Antibody changes against a chagasin domain protein

The binder covers a surface of beta strands and a few loop residues, where backbone edges lie among charged and small nonpolar side chains. The target is a proteinase inhibitor I42 chagasin domain-containing protein from Rhodocyclales, possibly a single domain of it. All structures and outcomes here are computed predictions, presumably reasonable guesses but not measured results.

Target: MPHQRLASDIGQTCRIALPSYPGSGATWYVDSAHAPIRITLEETLPEAGRLRAGSQVFALIGDIAGDYELRFVLKRAWHKEIRNSRRIVLQVRQATLGGGGH

Starting antibody Fv: VH: QVQLLESGGKLVKPGGSLRLSCAASGFTFGQRSMIWIRQAPGKGLEWISYINFNGSSTIYADSLMGRFTISRDNAKNSLYLQMNSLRTEDTAVYYCARMEYVIVGDIVQGTKLGHWGQGTLVTVSS VL: DIVMTQSPLSLPVTPGEPASISCRSSQSLLHSNGNNLLEWYLQKPGQSPQLLIYLASNRDSGVPDRFSGSGSGTDFTLKISRVEAEDAGVYYCMQSFNEPYTFGGGTKVEIK

Predicted complex (target, then binder):
Amino acid sequence: MPHQRLASDIGQTCRIALPSYPGSGATWYVDSAHAPIRITLEETLPEAGRLRAGSQVFALIGDIAGDYELRFVLKRAWHKEIRNSRRIVLQVRQATLGGGGH
Amino acid sequence: QVQLLESGGKLVKPGGSLRLSCAASGFTFGQRSMIWIRQAPGKGLEWISYINFNGSSTIYADSLMGRFTISRDNAKNSLYLQMNSLRTEDTAVYYCARMEYVIVGDIVQGTKLGHWGQGTLVTVSS
Amino acid sequence: DIVMTQSPLSLPVTPGEPASISCRSSQSLLHSNGNNLLEWYLQKPGQSPQLLIYLASNRDSGVPDRFSGSGSGTDFTLKISRVEAEDAGVYYCMQSFNEPYTFGGGTKVEIK
């Protein structure tokens, strides 16, 4: 499973959508220390037929520059069995907006 | 059909309070993020507040100065805006809208506001 | 807050002729994912706003192909290739790059 790399500027919202199957009772959770990255579940989108999983949309916001490894696990809330996992590397960069068009 | 219907707009005095409602139908309300947007008469649009699917995360425009509270009742398919300490500059049509996420694979490319209610007029005047 | 500036403020247009509306942001709207987080909305007289364009250049479902959006970074344009009477109203750009989301001041398109 390749690492997914994302980048954002300090304070910029970066969003991911993780495929979910609400009928199974399993949902995605953050399984790692993630400070100083703020992680918010914003929405759960319904499944769209057999071939389209539902989605959990997470917002990721970093206030301190650096590279952060985040791990998400798919599991049922009261179960220890991990059904799937995703590793995401978020690069939070110093803002460069003042130089970006001038 | 996605439908959003605001209600509760009326004339109130400065310093007063008012709660607006937005009734949702045609989609699973408790799974979706919602926003409030307002428009003063003859003026442009102003985003004012956001709430996530379960109400655990809210964001407000700084211009509200803590006077408004967004909330939801997913059992009633309803979004609310509690407005306190109302001022004449709060006179506006208030819209609710559903936030939509543009997703390709596992990447959220952005958002859009594809569904708006019809609006409800709040007038703040002596 | 990101300031959104539209021009012109008012745009009288003869039916069948093209129209062009400019939107400029006080900072880049180019997200690290490669997309410009800029939208266009039309508010027809007496109606709520309706989405035309998202991600700077994508037409929403049901929007006629005479509408096109372009631009990147801080400069964006909405074009109407042949204006029709139903296109009258106020056009707003909006950024969804950072909260608070902010709108341009609007461009009133009037049919002559």
């Amino acid at each position: 499973m390749p690492h997914q790399r994302l980048a954002s500027d300090i304070g910029q919202t970066c969003r991911i959508a993780l495929p979910s199957y609400p009928g199974s009772g399993a949902t995605w959770y953050v399984d790692s220390a993630h400070a100083p990255i703020r992680i918010t579940l914003e929405e759960t989108l319904p499944e769209a037929g057999r071939l389209r999983a539902g989605s959990q949309v997470f917002a990721l916001i970093g206030d301190i520059a650096g590279d952060y490894e985040l791990r998400f696990v798919l599991k049922r809330a009261w179960h220890k069995e991990i059904r799937n996992s995703r590793r995401i590397v978020l690069q939070v960069r110093q803002a460069t907006l003042g130089g970006g068009g001038h | 059909q996605v439908q959003l219907l605001e209600s509760g707009g009326k004339l109130v005095k400065p310093g007063g309070s008012l709660r607006l409602s937005c009734a949702a139908s045609g989609f699973t309300f408790g799974q979706r993020s919602m926003i409030w947007i307002r428009q003063a008469p003859g003026k442009g649009l102003e985003w004012i507040s956001y709430i996530n699917f379960n109400g655990s995360s809210t964001i407000y425009a700084d211009s509200l100065m803590g006077r408004f509270t967004i909330s939801r009742d997913n059992a009633k398919n309803s979004l609310y805006l509690q407005m306190n300490s109302l001022r004449t500059e709060d006179t506006a049509v208030y819209y609710c809208a559903r936030m939509e996420y543009v997703i390709v694979g596992d990447i959220v490319q952005g958002t859009k506001l594809g569904h708006w209610g019809q609006g409800t007029l709040v007038t703040v005047s002596s | 807050d990101i300031v959104m500036t539209q021009s012109p403020l008012s745009l009288p247009v003869t039916p069948g002729e093209p129209a062009s509306i400019s939107c400029r942001s006080s900072q880049s709207l180019l997200h690290s994912n490669g997309n410009n987080l800029l939208e266009w909305y039309l508010q027809k007289p007496g109606q709520s706003p309706q989405l035309l364009i998202y991600l700077a250049s994508n037409r929403d479902s049901g929007v006629p192909d005479r509408f096109s959006g372009s631009g990147s970074g801080t400069d964006f344009t909405l074009k109407i290739s042949r204006v029709e009477a139903e296109d009258a109203g106020v056009y707003y750009c909006m950024q969804s790059f950072n909260e608070p989301y902010t709108f341009g001041g609007g461009t009133k398109v009037e049919i002559k």

Numbering runs sequentially along each chain. Binder residues are marked VH or VL, and unmarked residues are the target's. Each trial is compared with the working design, the best so far.

Q: VH Tyr101, in CDR-H3, lies against Arg15, Glu42, Glu43 and Val57 and hydrogen-bonds to Glu42. What does VH Y101R do?

A: It scores about level and is not kept. Arginine forms a salt bridge with Glu42 but brings its positive charge near Arg15, so the effects may cancel.

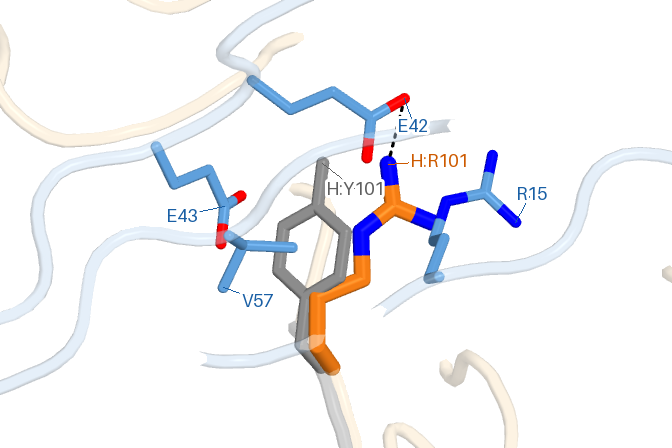
VH Y101R near Arg15, Glu42, Glu43 and Val57, with the old side chain gray, the new one orange and target residues blue. Each close-up shows one of several predicted models, with close polar atoms joined by dashes; a bond that most other predictions lack is treated as absent in the text.

Q: VL Ser32, in CDR-L1, touches Ala7 and hydrogen-bonds to its backbone. How does VL S32Y fare?

A: It scores above the working design and is carried forward. Tyrosine reaches Ala7, Ser8, Asp9 and Arg93 and hydrogen-bonds to Asp9. The wider coverage probably outweighs the lost backbone bond.

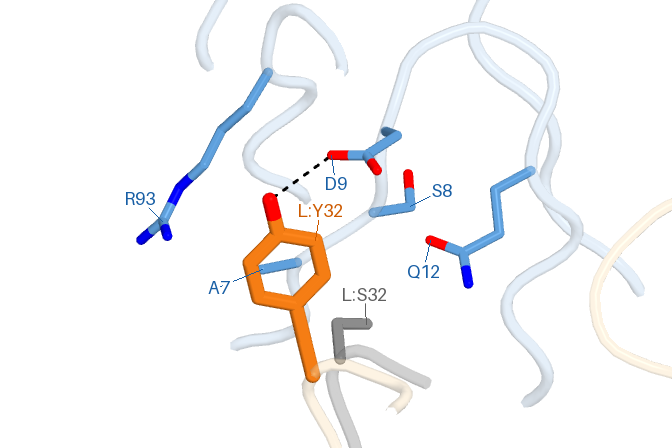
VL S32Y with Ala7, Ser8, Asp9 and Arg93.

Q: With VL Tyr32 spanning Ala7, Ser8, Asp9 and Arg93, what follows from VL Y32V?

A: The change is computed to be unfavorable, and tyrosine stays. Valine reaches only Ala7 and Ser8, which suggests that a short side chain leaves useful surface uncovered.

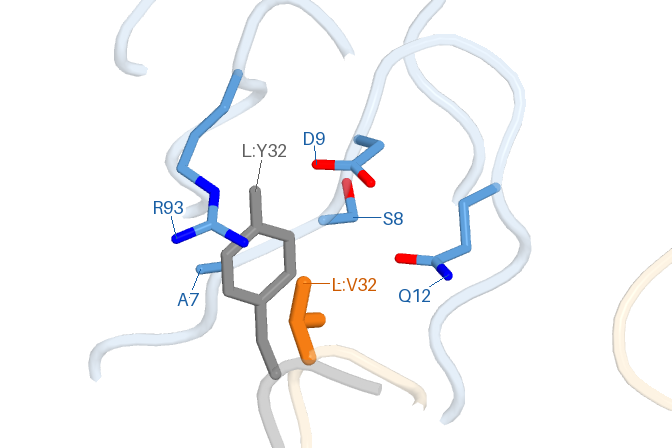
VL Y32V with Ala7, Ser8, Asp9 and Arg93.

Q: VH Phe53, in CDR-H2, rests along Leu41 through Thr44 and shares a backbone hydrogen bond with Glu42. What about VH F53W?

A: The result is essentially a tie, so phenylalanine remains. Tryptophan keeps those contacts and adds a hydrogen bond to the Leu41 backbone, without apparent benefit.

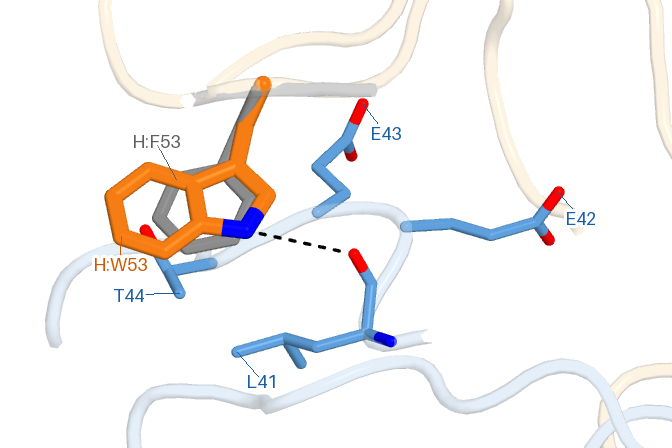
VH F53W along Leu41 through Thr44.

Q: VH Tyr50, in CDR-H2, touches and hydrogen-bonds to Glu42, while VL Glu99, in CDR-L3, only grazes Thr13 and Arg15. How does VH Y50L + VL E99L compare?

A: The pair scores below the working design and is dropped. VH Leu50 hardly reaches Glu42, and VL Leu99 has no stable contact. Losing the tyrosine's hydrogen bond is a plausible cause, though either change could contribute.

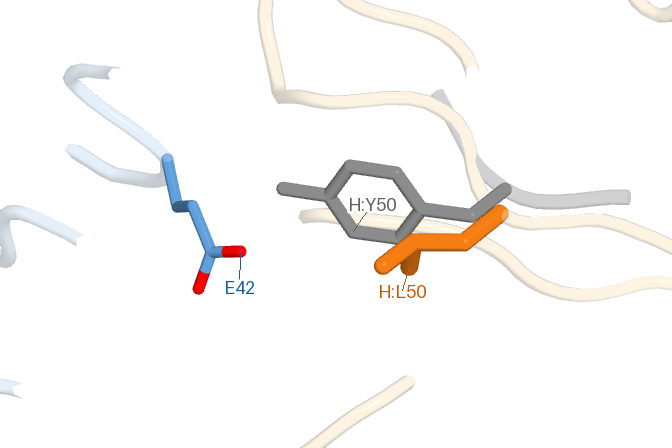
VH Y50L beside Glu42.

Q: VH Ser33, in CDR-H1, hydrogen-bonds to the Glu42 backbone and, through its own backbone, to Glu43. What happens with VH S33D?

A: It scores far below the working design and is discarded. The complex can no longer be modelled with confidence. Aspartate probably suits this spot poorly because it replaces a hydrogen-bond donor with negative charge beside the glutamates.

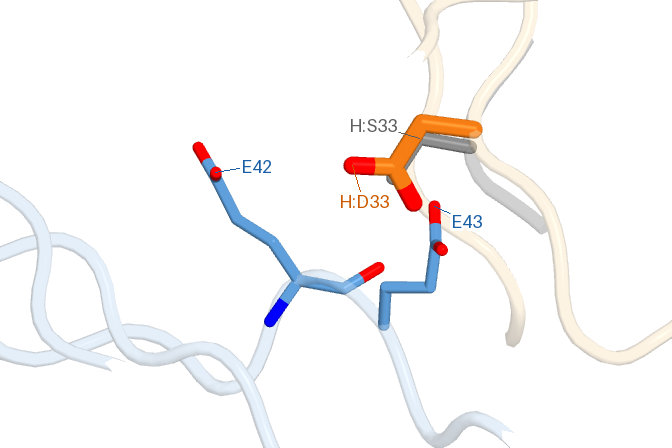
VH S33D beside Glu42 and Glu43.

Q: VH Phe53 still lies along Leu41 through Thr44. What does VH F53L bring?

A: This change is computed to be favorable and joins the working design. Leucine covers Leu41, Glu42 and Glu43, the backbone bond with Glu42 passes to VH Ser33, and VH Asn52 shifts toward Thr40. Some neighboring contacts disappear, but a smaller nonpolar side chain may let the loops settle better against the strand.

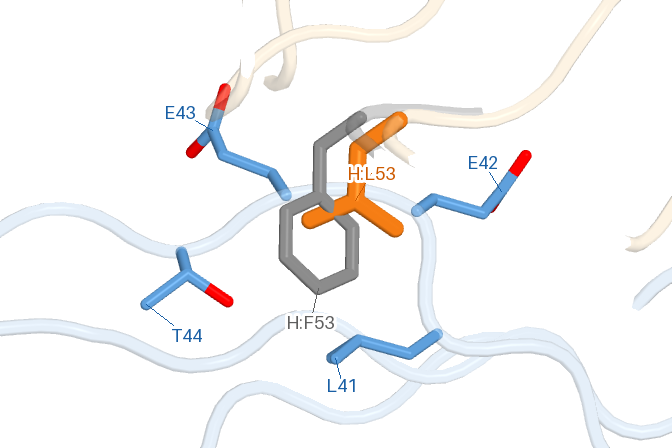
VH F53L along Leu41 through Thr44.

Q: VH Asp106, in CDR-H3, pairs backbones with Ala17 and forms a salt bridge with Arg86. What is the effect of VH D106E?

A: It scores about the same and is set aside. Glutamate preserves both interactions, lies against Pro19 and Arg86, and gains a bond from its backbone to Gln4. Either acid seems able to serve Arg86.

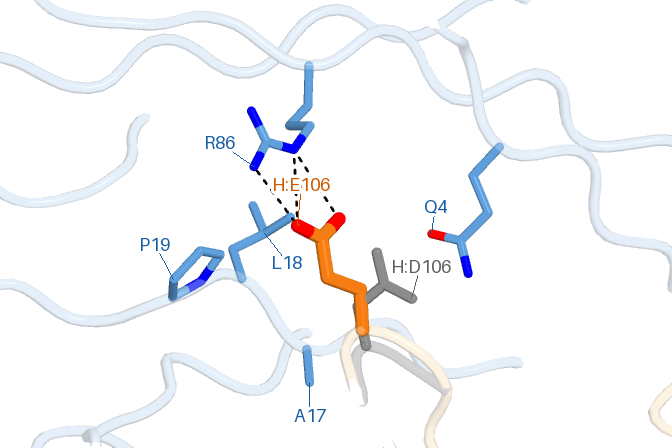
VH D106E with Gln4, Ala17, Pro19 and Arg86.

Q: VH Asn52 touches Thr40 and hydrogen-bonds to the Leu41 backbone, and VH Ile103, in CDR-H3, rests on Ala17. How does VH N52L + VH I103M do?

A: The pair is computed to be strongly unfavorable and is rejected. No reliable binding arrangement emerges. Leucine's side chain cannot replace the asparagine's hydrogen bond, which may matter, but methionine could share the blame.

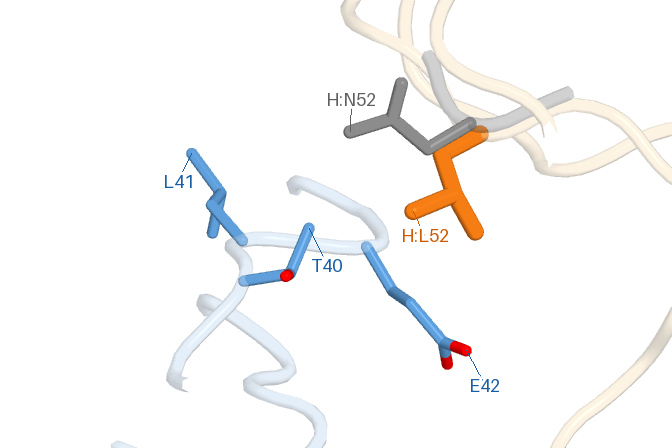
VH N52L near Thr40, Leu41 and Glu42.

Q: VH Tyr101 bridges Arg15, Glu42, Glu43 and Val57, and VH Ile103 meets Ala17. What comes of VH Y101P + VH I103L?

A: Together they score roughly even, and neither is kept. Proline touches Glu43 and Leu45, leucine moves to Leu45, and VH Ser33 trades its Glu42 bonds for bonds to Glu43. The new contacts may offset those lost.

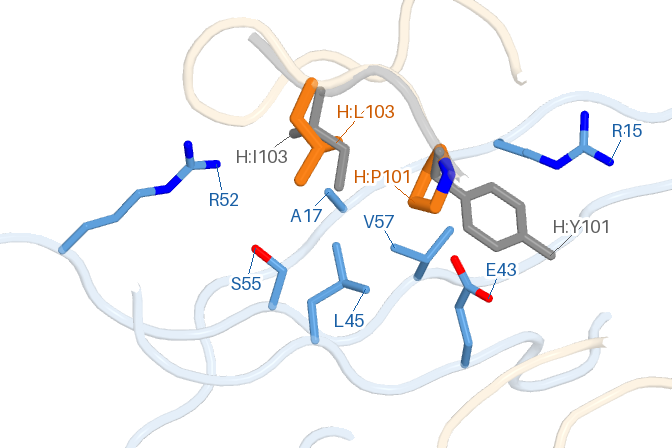
VH Y101P + VH I103L with Arg15, Ala17, Glu43, Leu45 and Val57.

Q: VH Asp106 holds Ala17 and Arg86, while VL His31, in CDR-L1, hydrogen-bonds to the Thr13 backbone. What does VH D106E + VL H31F do?

A: The combination scores above the working design, and both changes are kept. Glutamate retains its partners and adds Pro19, while phenylalanine lies against Gln12 and Cys14. VL Tyr32 leaves Ser8 and Asp9 for Leu6 and Cys14, and the VL Phe97 backbone bonds to Gln12. Since VH D106E alone was neutral, the gain plausibly involves aromatic packing around Cys14, though VL H31F is never tested alone.

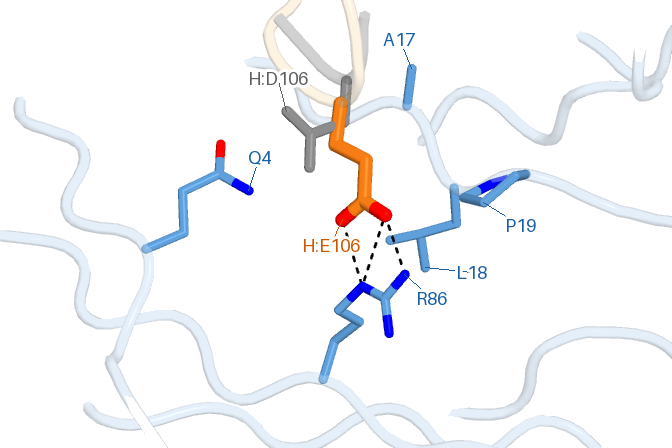
VH D106E with Ala17, Pro19 and Arg86.

Q: VL Phe97, in CDR-L3, leans on Gln12 and bonds to it through its backbone. How does VL F97V turn out?

A: It scores on a par with the working design and is not adopted. Valine scarcely meets Gln12, while VL Tyr32 returns to Ser8 and Asp9. The ring's contact appears dispensable.

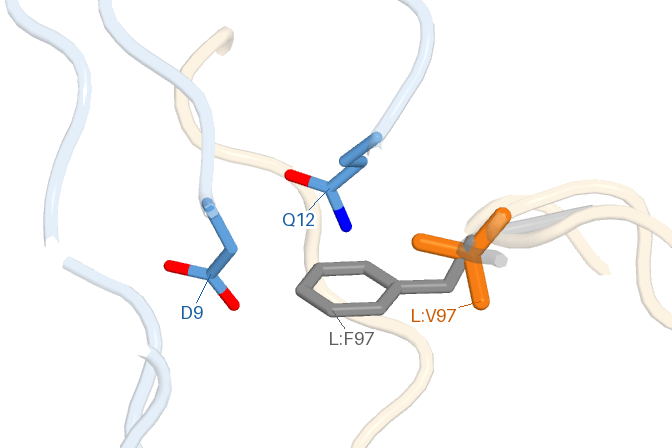
VL F97V near Asp9 and Gln12.

Q: VH Tyr50 hydrogen-bonds to Glu42. What about VH Y50D?

A: This is computed to be unfavorable, so tyrosine is retained. Aspartate makes no lasting target contact. Like leucine earlier, it cannot supply the bond to Glu42, the likely cost, and its charge may also be unwelcome.

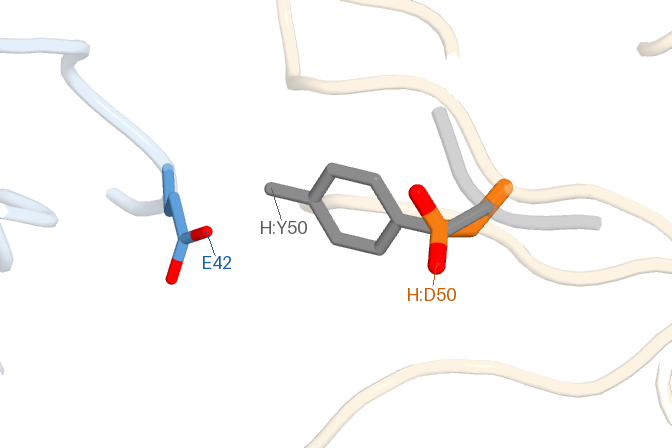
VH Y50D beside Glu42.

Q: VH Leu53 now covers Leu41 through Thr44, and VH Val108, in CDR-H3, sits on Arg15, Ile16 and Ala17. How does VH L53H + VH V108W compare?

A: It scores far below the working design and is abandoned. Histidine bonds to the Leu41 and Glu42 backbones but loses Thr44, and tryptophan loses Ala17. The backbone pairings of VH Glu106 with Ala17 and VH Ser33 with Glu42 also vanish. Tryptophan's bulk may displace its loop, but the two changes cannot be judged separately.

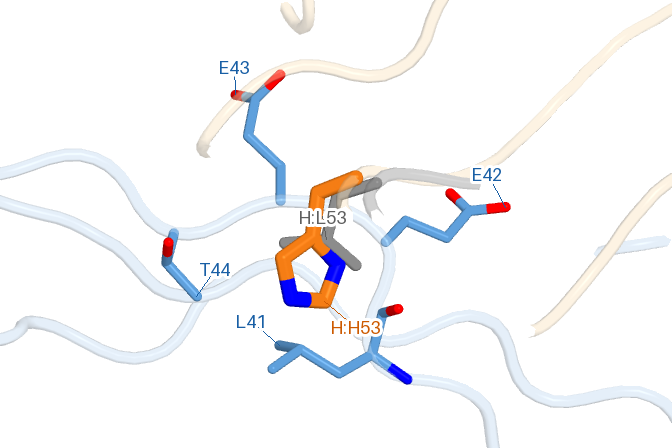
VH L53H along Leu41 through Thr44.

Q: VL Phe97 keeps its contact and backbone bond with Gln12. What follows from VL F97Y?

A: The change is computed to be about neutral and is left out. Tyrosine holds Gln12 and adds a hydrogen bond to Asp9, perhaps worth little because water competes for it.

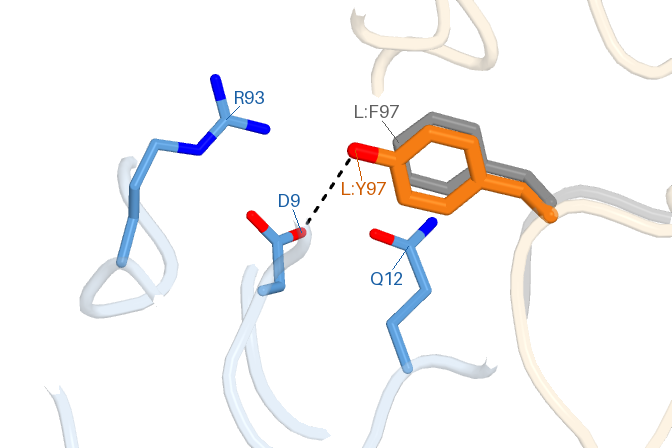
VL F97Y with Asp9 and Gln12.

Q: Starting again from VL Phe97 against Gln12, what does VL F97I do?

A: The two score alike, and phenylalanine stays. Isoleucine only brushes Gln12, which gains a hydrogen bond from VL Asn98. This position seems tolerant of size and shape.

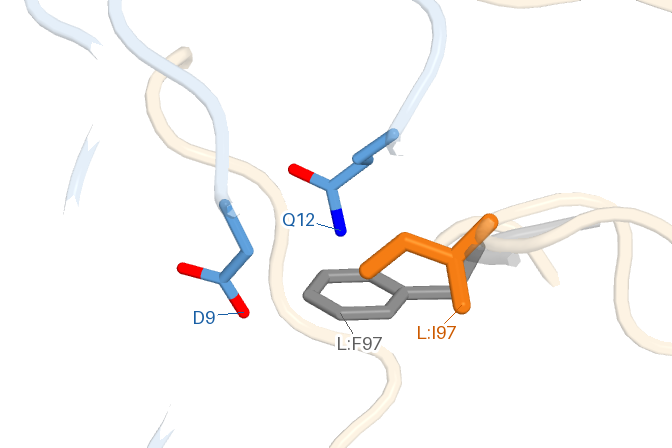
VL F97I near Asp9 and Gln12.

Q: VH Leu53 lies along Leu41 through Thr44. How does VH L53N fare?

A: Asparagine scores below leucine and is not kept. It takes over the backbone bond with Glu42 from VH Ser33 but loses Leu41 and Thr44. With the aromatic trials, this suggests a preference for a medium-sized nonpolar side chain.

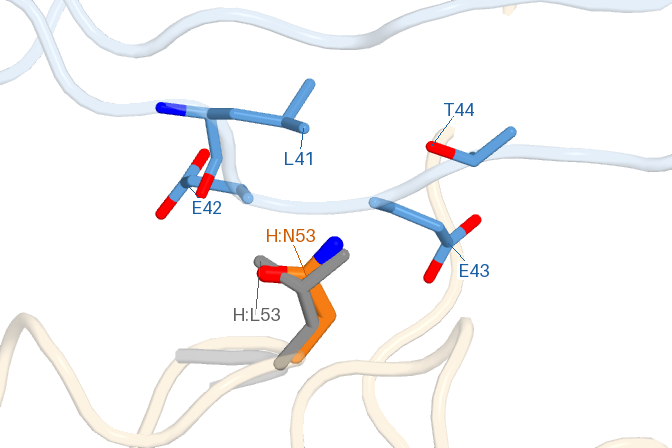
VH L53N along Leu41 through Thr44.

The best design carries VH F53L + VH D106E + VL H31F + VL S32Y. It scores far above the start, and its interface is predicted with confidence.

Final design: VH: QVQLLESGGKLVKPGGSLRLSCAASGFTFGQRSMIWIRQAPGKGLEWISYINLNGSSTIYADSLMGRFTISRDNAKNSLYLQMNSLRTEDTAVYYCARMEYVIVGEIVQGTKLGHWGQGTLVTVSS VL: DIVMTQSPLSLPVTPGEPASISCRSSQSLLFYNGNNLLEWYLQKPGQSPQLLIYLASNRDSGVPDRFSGSGSGTDFTLKISRVEAEDAGVYYCMQSFNEPYTFGGGTKVEIK

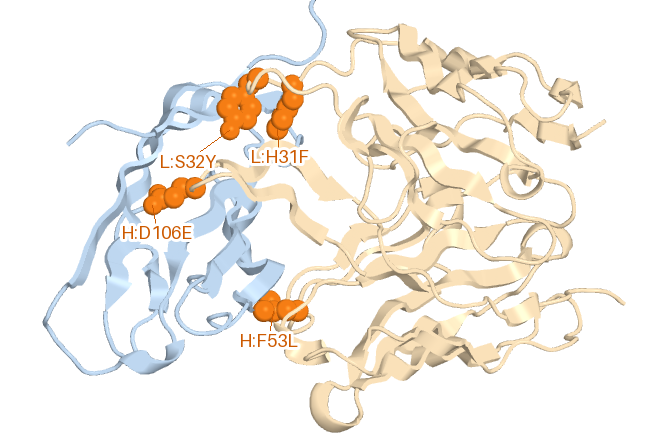
The final complex, with the target pale blue, the binder pale orange and side chains that differ from the start as orange spheres.

Along Leu41 through Thr44, the predictions favor leucine at VH 53, serine at VH 33 and tyrosine at VH 50 to hydrogen-bond with Glu42. VH Asn52 also bonds to this strand, and VH Arg32, never varied, forms a salt bridge with Glu43. Across Arg15 through Ala17, the best design retains compact VH Val108 and an acid at VH 106 facing Arg86. Near Ala7 and Cys14, the predictions favor tyrosine at VL 32 and, less certainly, phenylalanine at VL 31. VH 101 and VL 97 tolerate varied side chains.

The predictions argue against aspartate at VH 33 or VH 50, asparagine at VH 53 and a short side chain at VL 32. Leucine at VH 52 and tryptophan at VH 108 are suspect, though each is tested only in a pair. An extra hydrogen bond alone does not reliably improve predicted binding.